Designing a minibinder against an RlpA-like barrel protein

The target is an RlpA-like double-psi beta-barrel domain-containing protein from Bacteroidota, or possibly one domain of it.

Target sequence: MVNFATVTLNAQKGGDSKTGTASYYHSKFVGRKTANGETFSNTKYTAACNQYPLGTYLKVTNNKNGKAVYVKVNDRIGHPKRVIDLTHRAAKDLSFTNSGLANVTIEVVNSDLGQRRILAQTNDEGVSDNTL

The site consists largely of loops, with some strand and helix residues. It takes in the target's stretches from Ser23 to Arg32, Gly78 to His88, and Thr97 to Leu101.

The binder is a helical miniprotein of 93 residues, starting from this sequence: NDGRPLTPEEYADFANWVRHKFTGAYAHLRREGEEALDEIVAELAAEILEELAKDPRYARSFPEIYREVRAEYGDTEEAARLFDAFEAYMRAQ

The predicted pose of the binder on its target:
Amino acid sequence: MVNFATVTLNAQKGGDSKTGTASYYHSKFVGRKTANGETFSNTKYTAACNQYPLGTYLKVTNNKNGKAVYVKVNDRIGHPKRVIDLTHRAAKDLSFTNSGLANVTIEVVNSDLGQRRILAQTNDEGVSDNTL
Amino acid sequence: NDGRPLTPEEYADFANWVRHKFTGAYAHLRREGEEALDEIVAELAAEILEELAKDPRYARSFPEIYREVRAEYGDTEEAARLFDAFEAYMRAQ
């Protein structure tokens, strides 16, 4: 029997997840500085979240419709119970802008995957092109 | 707009505006403590009243939205301080 050294992805440790309520930013916040010093834009794929460090990449799944989106944490929430506040673009991709809130699952992803998925989402204008 | 209800997206957008105003006020209270409560409530109320004046449908929708927003905080003493003070302030107007 041949023994192989395996490079183990730390999926169990890096796959931390949380379920809770998401909201999205109002347009009046455009132009304000986020917690990491970026200028807030409602057309990017970013989020406010207290659970993870700034710069963390998350997969956010709307639990009612199964749609998912990738975002980067660049801000913090003041609300005691909400788990994530999304840009309007991310909320639109998850199809909850009419309800204003959604029950979501958020999962940490590695930065390479997150960056590639966000880039693909930014370029997707109604074409189903899943390059990653 | 005259006489027609808000669409679901218009309602959610206004509700999210209200939601985020109270989130900001709550965070401000947490940072500065109870000594700042009256000022925080006065500033919040001024912003809410200004927005309500823009569209009668906002004023009609606000009581329900406020109730929903308050419920999202649960029954903590910190949340109750903010919301009870806001209600008292609005009642005195």
């Amino acid at each position: 029997m041949v023994n192989f050294a395996t490079v183990t992805l730390n999926a169990q440790k890096g796959g931390d997840s949380k379920t809770g309520t998401a909201s999205y930013y109002h347009s009046k916040f455009v132009g304000r500085k986020t917690a990491n010093g970026e200028t807030f834009s409602n057309t990017k794929y970013t989020a406010a979240c207290n659970q993870y460090p700034l710069g963390t990449y998350l997969k956010v799944t709307n639990n009612k419709n199964g749609k998912a989106v990738y975002v980067k944490v660049n801000d913090r929430i003041g609300h005691p119970k909400r788990v994530i506040d999304l840009t309007h673009r991310a909320a639109k991709d998850l199809s909850f802008t009419n309800s204003g809130l959604a029950n979501v699952t958020i999962e940490v992803v590695n930065s390479d995957l997150g960056q590639r998925r966000i880039l693909a989402q930014t370029n997707d204008e109604g074409v189903s092109d899943n390059t990653l | 707009n005259d006489g027609r209800p808000l669409t679901p997206e218009e309602y959610a957008d206004f509700a999210n505006w209200v939601r985020h105003k109270f989130t900001g006020a709550y965070a401000h209270l947490r940072r500065e403590g109870e000594e700042a409560l009256d000022e925080i409530v006065a500033e919040l109320a001024a912003e809410i009243l200004e927005e309500l004046a823009k569209d009668p449908r906002y004023a009609r929708s606000f009581p329900e939205i406020y109730r929903e927003v308050r419920a999202e905080y649960g029954d903590t003493e910190e949340a109750a301080r903010l919301f009870d003070a806001f209600e008292a302030y609005m009642r005195a107007q």

All structures and effects on binding here are computed estimates, and none has been checked by experiment. Each round mutates the baseline, the best design so far, and is compared with it.

1. Problem: What happens when the binder's Glu9, in helix 1, is mutated to Lys? Solution: Predicted affinity is lower, and the baseline stands. Glu9 only grazes the target's His88, Thr97 and Asn98, yet the variant cannot be placed reliably. The charge reversal may be unwelcome here, though such faint contacts explain little.

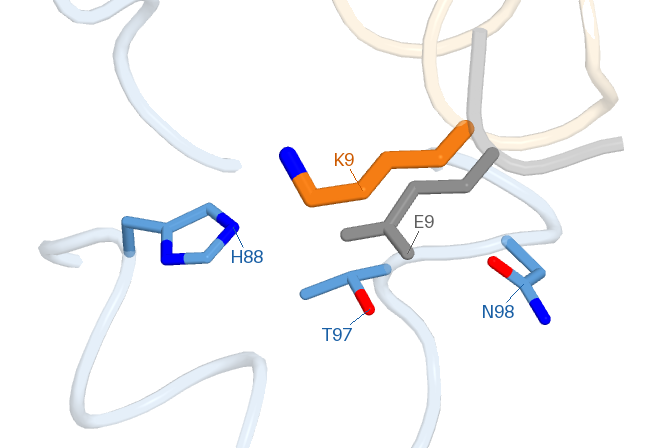
Glu9 to Lys near the target's His88, Thr97 and Asn98, with the old side chain gray, the new one orange and target residues blue. These views use one predicted model apiece and draw its polar contacts as dashes; the description keeps to bonds found in a majority of the models.

2. Problem: How does Asp13 to Tyr, a turn further along helix 1, fare? Solution: It lowers predicted affinity and is dropped. Asp13 hydrogen-bonds to the target's His26, whereas the variant has no dependable bound arrangement. A large aromatic ring may fit poorly where a short side chain sat.

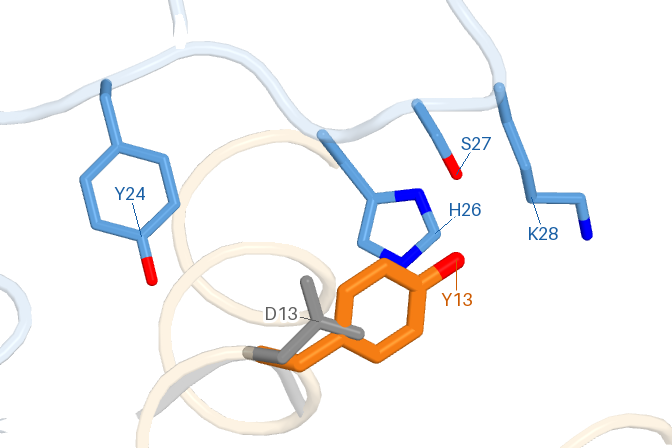
Asp13 to Tyr, laid onto the earlier pose, with the target's Tyr24, His26, Ser27 and Lys28.

3. Problem: What follows from pairing Trp17 to Gln with Ala27 to Leu in helix 1? Solution: Predicted affinity is much lower, so neither is kept. Trp17 rests against the target's His26 and Lys28, and Ala27 brushes its Gly78; the variant's placement is uncertain. Polar Gln may sacrifice hydrophobic packing, or Leu may crowd the loop, but the effects cannot be separated.

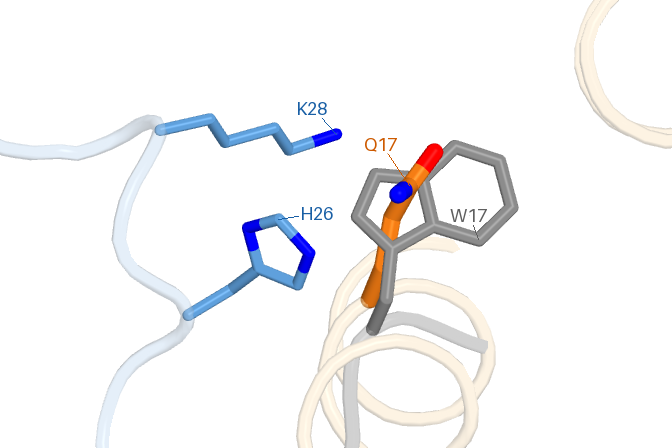
Trp17 to Gln beside the target's His26 and Lys28.

4. Problem: And Tyr26 to Met with Ala27 to Thr, late in helix 1? Solution: This pair gives lower predicted affinity and is set aside. Tyr26 lies against the target's Pro80, with Ala27 close to its Gly78, and no trustworthy complex emerges after the change. Aromatic rings pack well on proline and beta-branched Thr is a poor helix former, so either mutation could contribute.

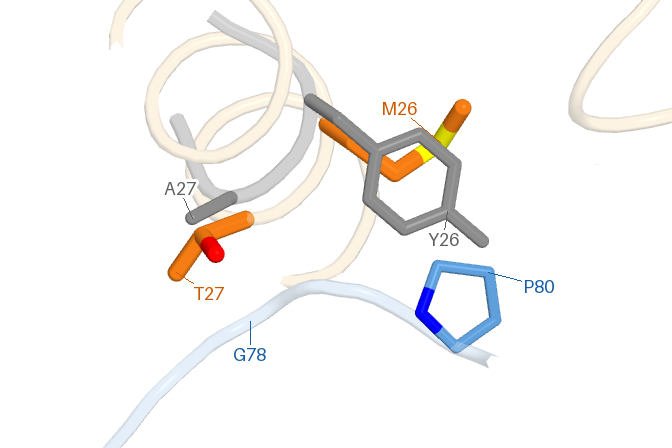
Tyr26 to Met and Ala27 to Thr, with the target's Gly78 and Pro80.

5. Problem: What does Thr23 to Asp do in helix 1? Solution: Predicted affinity is much higher, and this becomes the baseline. Both side chains sit against the target's Gly78 and His79, but a hydrogen bond to its Arg82 becomes a salt bridge. That pairing plausibly outweighs repulsion from the target's nearby Asp85. Elsewhere, the binder's Arg19 loses its packing and like-charge encounter with Arg82, and its Asn16 stops packing against target Gly100. Binder Glu9 gains a hydrogen bond to the target's His88 and packing against its Thr97.

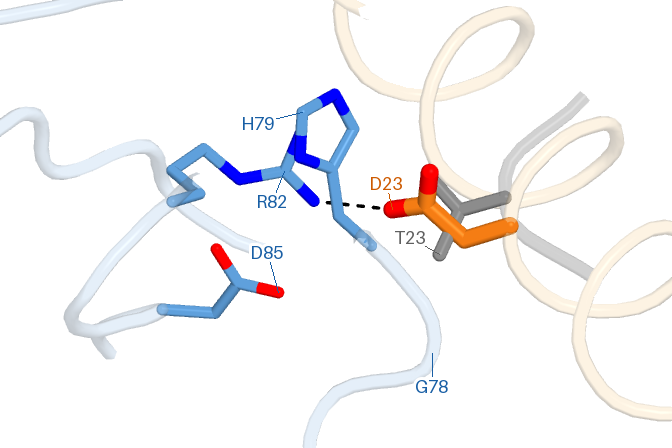
Thr23 to Asp among the target's Gly78, His79, Arg82 and Asp85.

6. Problem: Suppose Asp13 to Arg in helix 1 accompanies Glu51 to Phe in helix 2? Solution: Predicted affinity is lower, and the baseline holds. Position 13 trades a backbone hydrogen bond with the target's Tyr24 for packing against it. Phe51 still touches target Lys28 but cannot form Glu's salt bridge, and the binder's Trp17 loses contact with the target's Lys28 and Phe29. Any of these losses could matter.

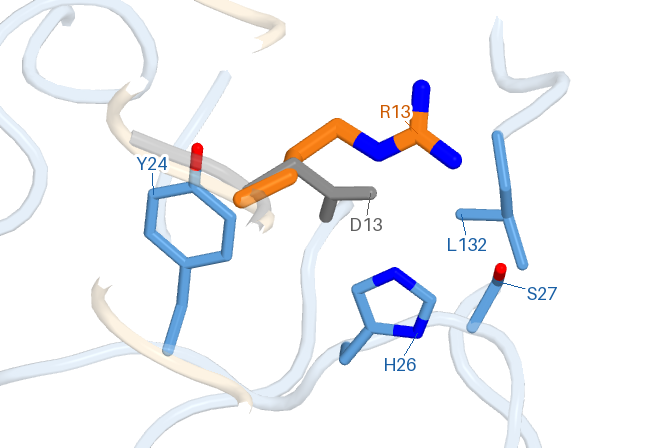
Asp13 to Arg, with the target's Tyr24, His26 and Ser27.

7. Problem: What comes of Pro8 to Lys, at the start of helix 1? Solution: Predicted affinity is about the same, and Pro8 stays. Either residue leans on the target's Asn98, and the added charge finds no partner, suggesting an undemanding contact.

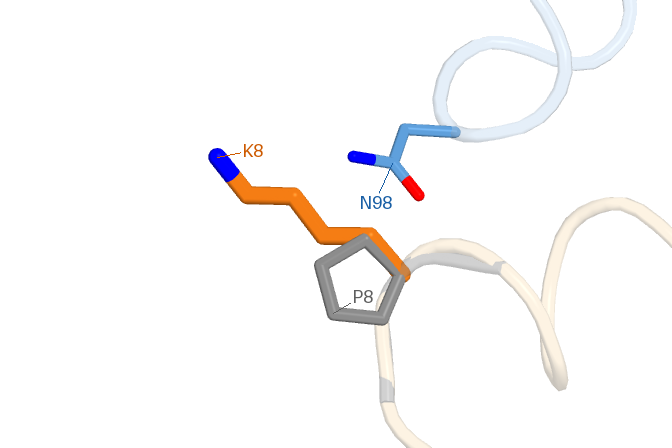
Pro8 to Lys beside the target's Asn98.

8. Problem: How does the design respond to Tyr73 to Asn in helix 3? Solution: With much lower predicted affinity, so Tyr73 is retained. Its ring covers the target's His79 and Pro80, while the Asn variant has no well-defined position on the target. A short polar amide probably cannot replace that broad surface.

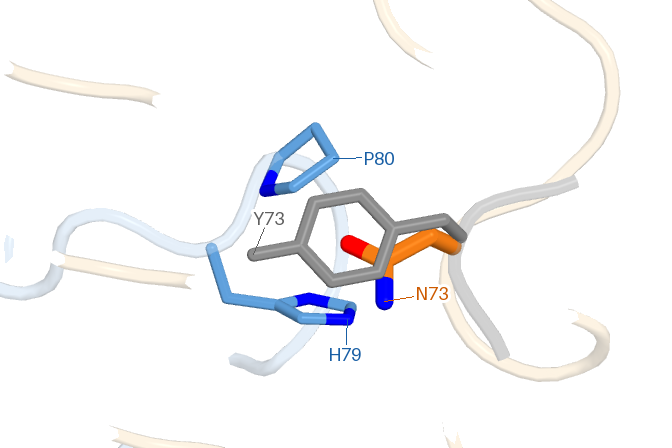
Tyr73 to Asn, with the target's His79 and Pro80.

9. Problem: What about Tyr73 to Pro? Solution: Predicted affinity is again much lower, and the baseline remains. Pro73 touches the target's Lys81 instead of its His79 and Pro80, and binder Arg19 returns near the like-charged target Arg82. Both replacements remove the aromatic ring, a likely shared cause, and proline may also distort the helix.

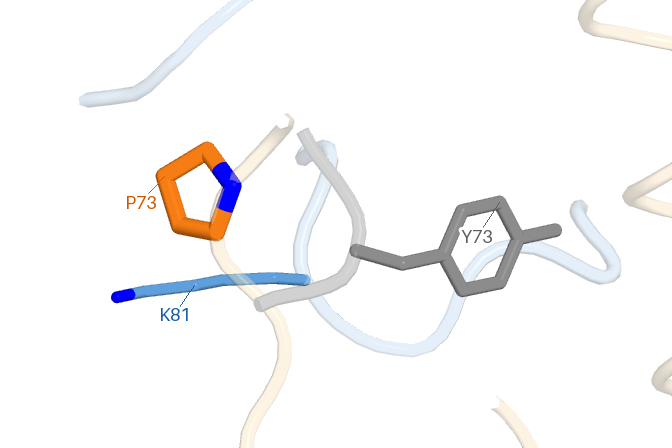
Tyr73 to Pro by the target's Lys81, with the old binder laid onto the new pose.

10. Problem: Next door in helix 3, what is the effect of Glu72 to His? Solution: The variant has much lower predicted affinity and is discarded. Glu72 only skims the target's His79, Lys81 and Leu101, and the His variant cannot be positioned with confidence. These contacts do not explain so large a drop, though longer-range charge attraction might be involved.

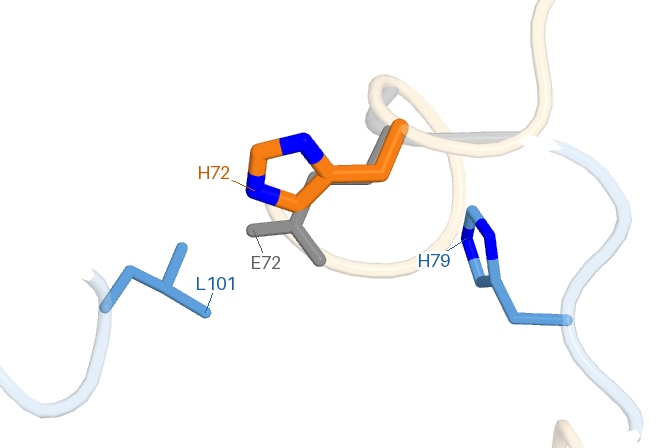
Glu72 to His, laid onto the earlier pose, with the target's His79 and Leu101.

11. Problem: Back in helix 1, how does Tyr26 to Arg compare? Solution: Predicted affinity is essentially unchanged, so Tyr26 stays. Arg preserves the packing against the target's Pro80 and adds a hydrogen bond to the backbone of its Gly78. The long side chain apparently substitutes for the ring, but an extra hydrogen bond need not bring a net gain.

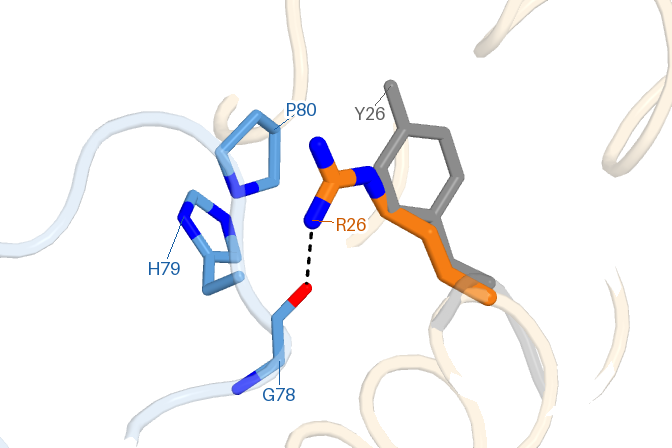
Tyr26 to Arg alongside the target's Gly78, His79 and Pro80.

12. Problem: What results from Asn16 to Glu, midway along helix 1? Solution: Predicted affinity falls sharply, and Asn16 is kept. Asn16 hydrogen-bonds to the target's backbone at Tyr24 and Gly100; with Glu, the binding arrangement is unresolved. Glu is longer, charged and lacks the amide's hydrogen-bond donor, so it probably cannot bridge those segments.

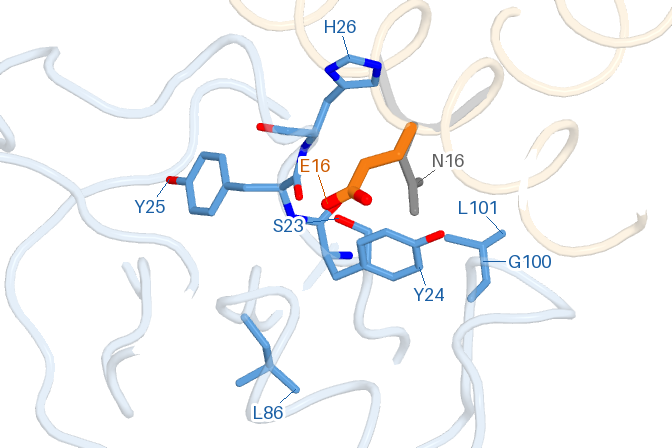
Asn16 to Glu, laid onto the earlier pose, with target residues including Tyr24, Gly100 and Leu101.

13. Problem: Where does Asp23 to Ser, in helix 1, leave the design? Solution: At much lower predicted affinity, so Asp23 remains. Ser still meets the target's Gly78 and His79 but loses the salt bridge to its Arg82, and binder Glu9 no longer rests on target Thr97. Relieving the repulsion from target Asp85 seems poor compensation for the missing charge pair.

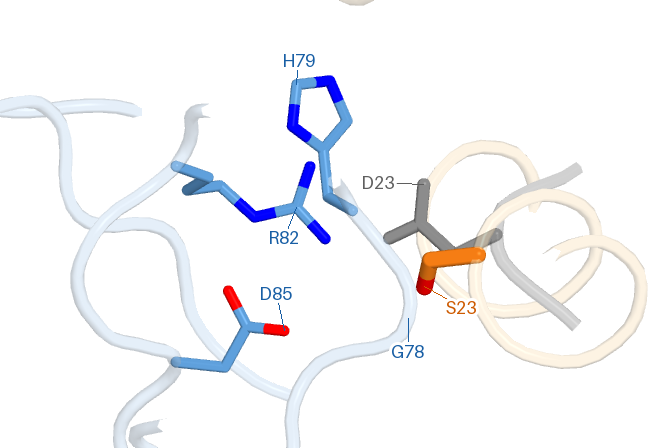
Asp23 to Ser, with the target's Gly78, His79, Arg82 and Asp85.

14. Problem: What do Pro8 to Leu and Asp13 to Asn do together in helix 1? Solution: They lower predicted affinity and are not carried forward. Leu8 keeps the contact with target Asn98. Position 13 exchanges its backbone hydrogen bond with the target's Tyr24 for packing against its His26, while binder Asn16 gains packing on Tyr24. The lost bond may count, but neither mutation is isolated.

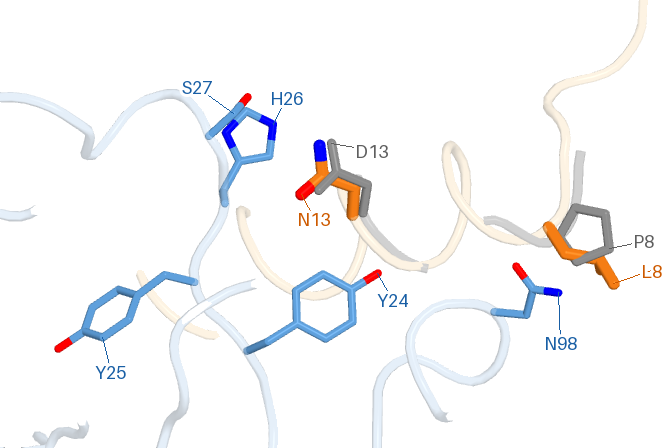
Pro8 to Leu and Asp13 to Asn, with target residues including Tyr24, His26 and Asn98.

15. Problem: How does Trp17 to Leu, in helix 1, turn out? Solution: Predicted affinity is higher, and Leu17 joins the baseline. Both residues nestle against the target's His26, Lys28 and Phe29, so the contacts alone do not explain the gain. Leu stays hydrophobic and favors helices, and its smaller size may fit more comfortably.

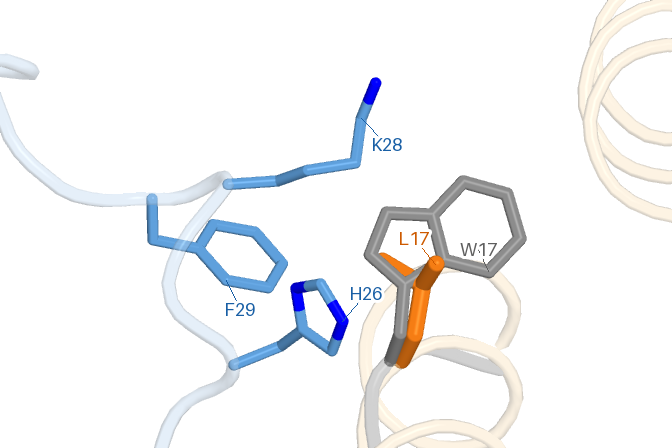
Trp17 to Leu against the target's His26, Lys28 and Phe29.

16. Problem: And Asp23 to Leu, further along that helix? Solution: Predicted affinity is much lower, leaving the baseline as it is. Asp23 lies against the target's Gly78 and His79 and pairs with its Arg82, whereas the Leu variant yields no reliable complex. As with Thr and Ser, the missing negative charge is the likely problem.

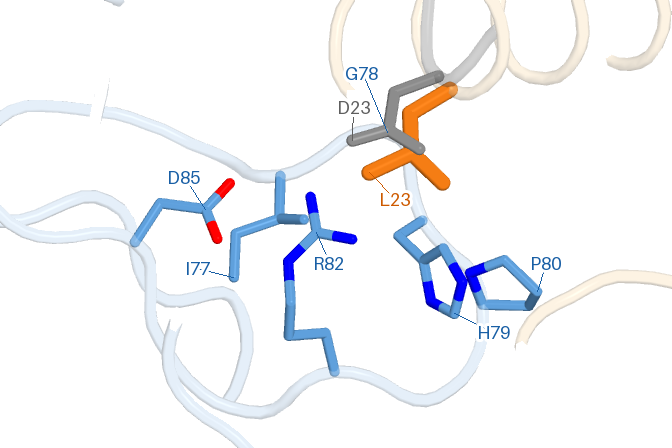
Asp23 to Leu, laid onto the earlier pose, with target residues including His79, Arg82 and Asp85.

17. Problem: What if Ala12 to Val is combined with Asp13 to Tyr in helix 1? Solution: Predicted affinity drops steeply, and both are rejected. Ala12 lightly touches the target's Tyr24 and its Thr97 to Gly100 loop, while Asp13 now both packs and hydrogen-bonds with Tyr24. The variant's contacts are uncertain. Added bulk may crowd the interface; Tyr13 is unfavorable alone in round 2, but Val12's share is unknown.

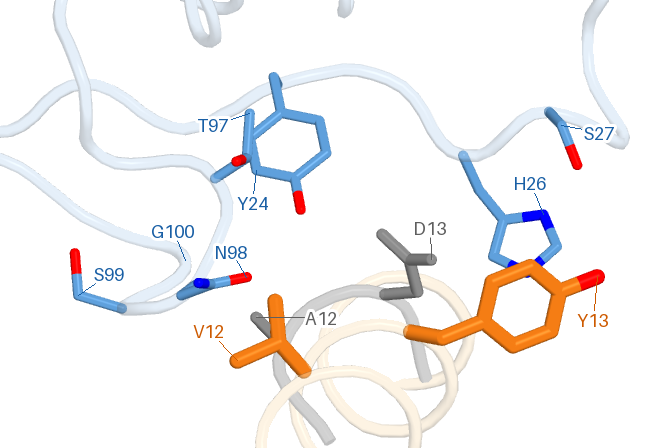
Ala12 to Val and Asp13 to Tyr, with target residues including Tyr24, His26 and Asn98.

18. Problem: What is the result of Asp13 to Leu with Lys21 to Leu, both in helix 1? Solution: Predicted affinity is higher, and the baseline takes both. Leu13 gives up the hydrogen bonds to the target's Tyr24 but packs against both that ring and its His26. Position 21, previously without steady contact, now just reaches target Phe29, while binder His20 loses a hydrogen bond to target Arg82. Hydrophobic packing may outweigh the lost bonds, though neither mutation can be credited alone.

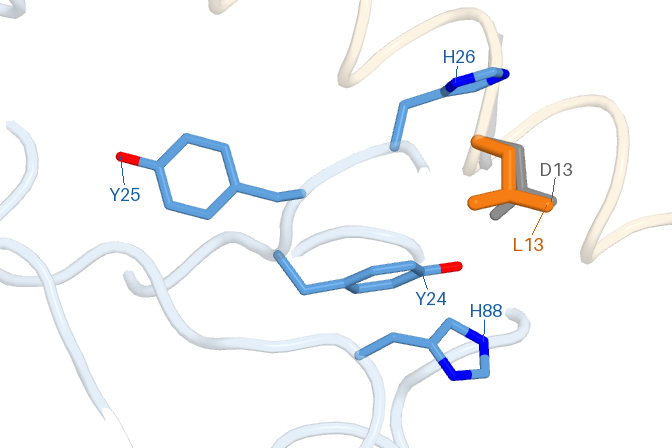
Asp13 to Leu, with the target's Tyr24, Tyr25, His26 and His88.

19. Problem: In helix 2, what do Ala45 to Gly and Glu51 to Phe bring? Solution: Predicted affinity stays about level, and neither is adopted. Position 45 has no lasting target contact either way. Phe51 keeps the packing on target Lys28 but loses the salt bridge. The binder's Glu47 pairs with that lysine instead, and its Lys54 no longer sits near the like charge, which may compensate.

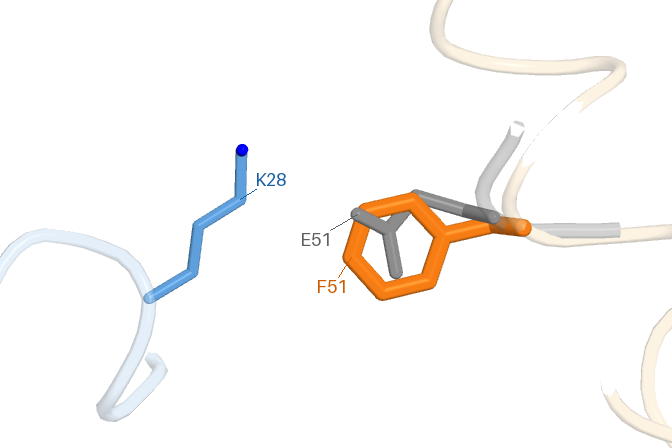
Glu51 to Phe beside the target's Lys28.

The best design is the baseline from round 18, with much higher predicted affinity than the start and a confidently modelled interface. It carries Asp13 to Leu, Trp17 to Leu, Lys21 to Leu and Thr23 to Asp.

Final sequence: NDGRPLTPEEYALFANLVRHLFDGAYAHLRREGEEALDEIVAELAAEILEELAKDPRYARSFPEIYREVRAEYGDTEEAARLFDAFEAYMRAQ

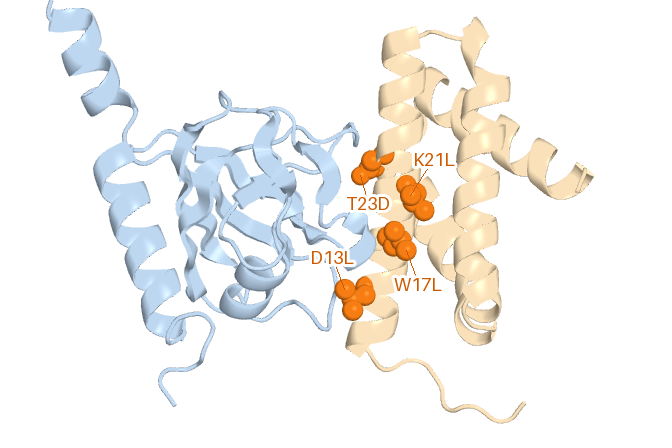
The final complex, with the target pale blue, the binder pale orange and side chains that differ from the start as orange spheres.

What, then, does this target want? The predictions favor an interface carried by binder helix 1, with Asp23 facing the target's Arg82 and Asn16 bridging its backbone at Tyr24 and Gly100. They favor medium-sized hydrophobic side chains along the target's Tyr24 to Phe29 stretch: Leu17, and Leu13 together with Leu21. Binder His20 hydrogen-bonds to the target's Ser23 and touches its Tyr25, Phe29 and Asp85, though alternatives are untested. In helix 3, the predictions favor aromatic Tyr73 over the target's His79 and Pro80, and binder Glu72 for less clear reasons.

The binder tolerates Lys8, Arg26, and Phe51 when paired with Gly45. For predicted affinity, avoid Thr, Ser or Leu at binder position 23, Glu at 16, Tyr at 13, Lys at 9, His at 72, and loss of the aromatic ring at 73.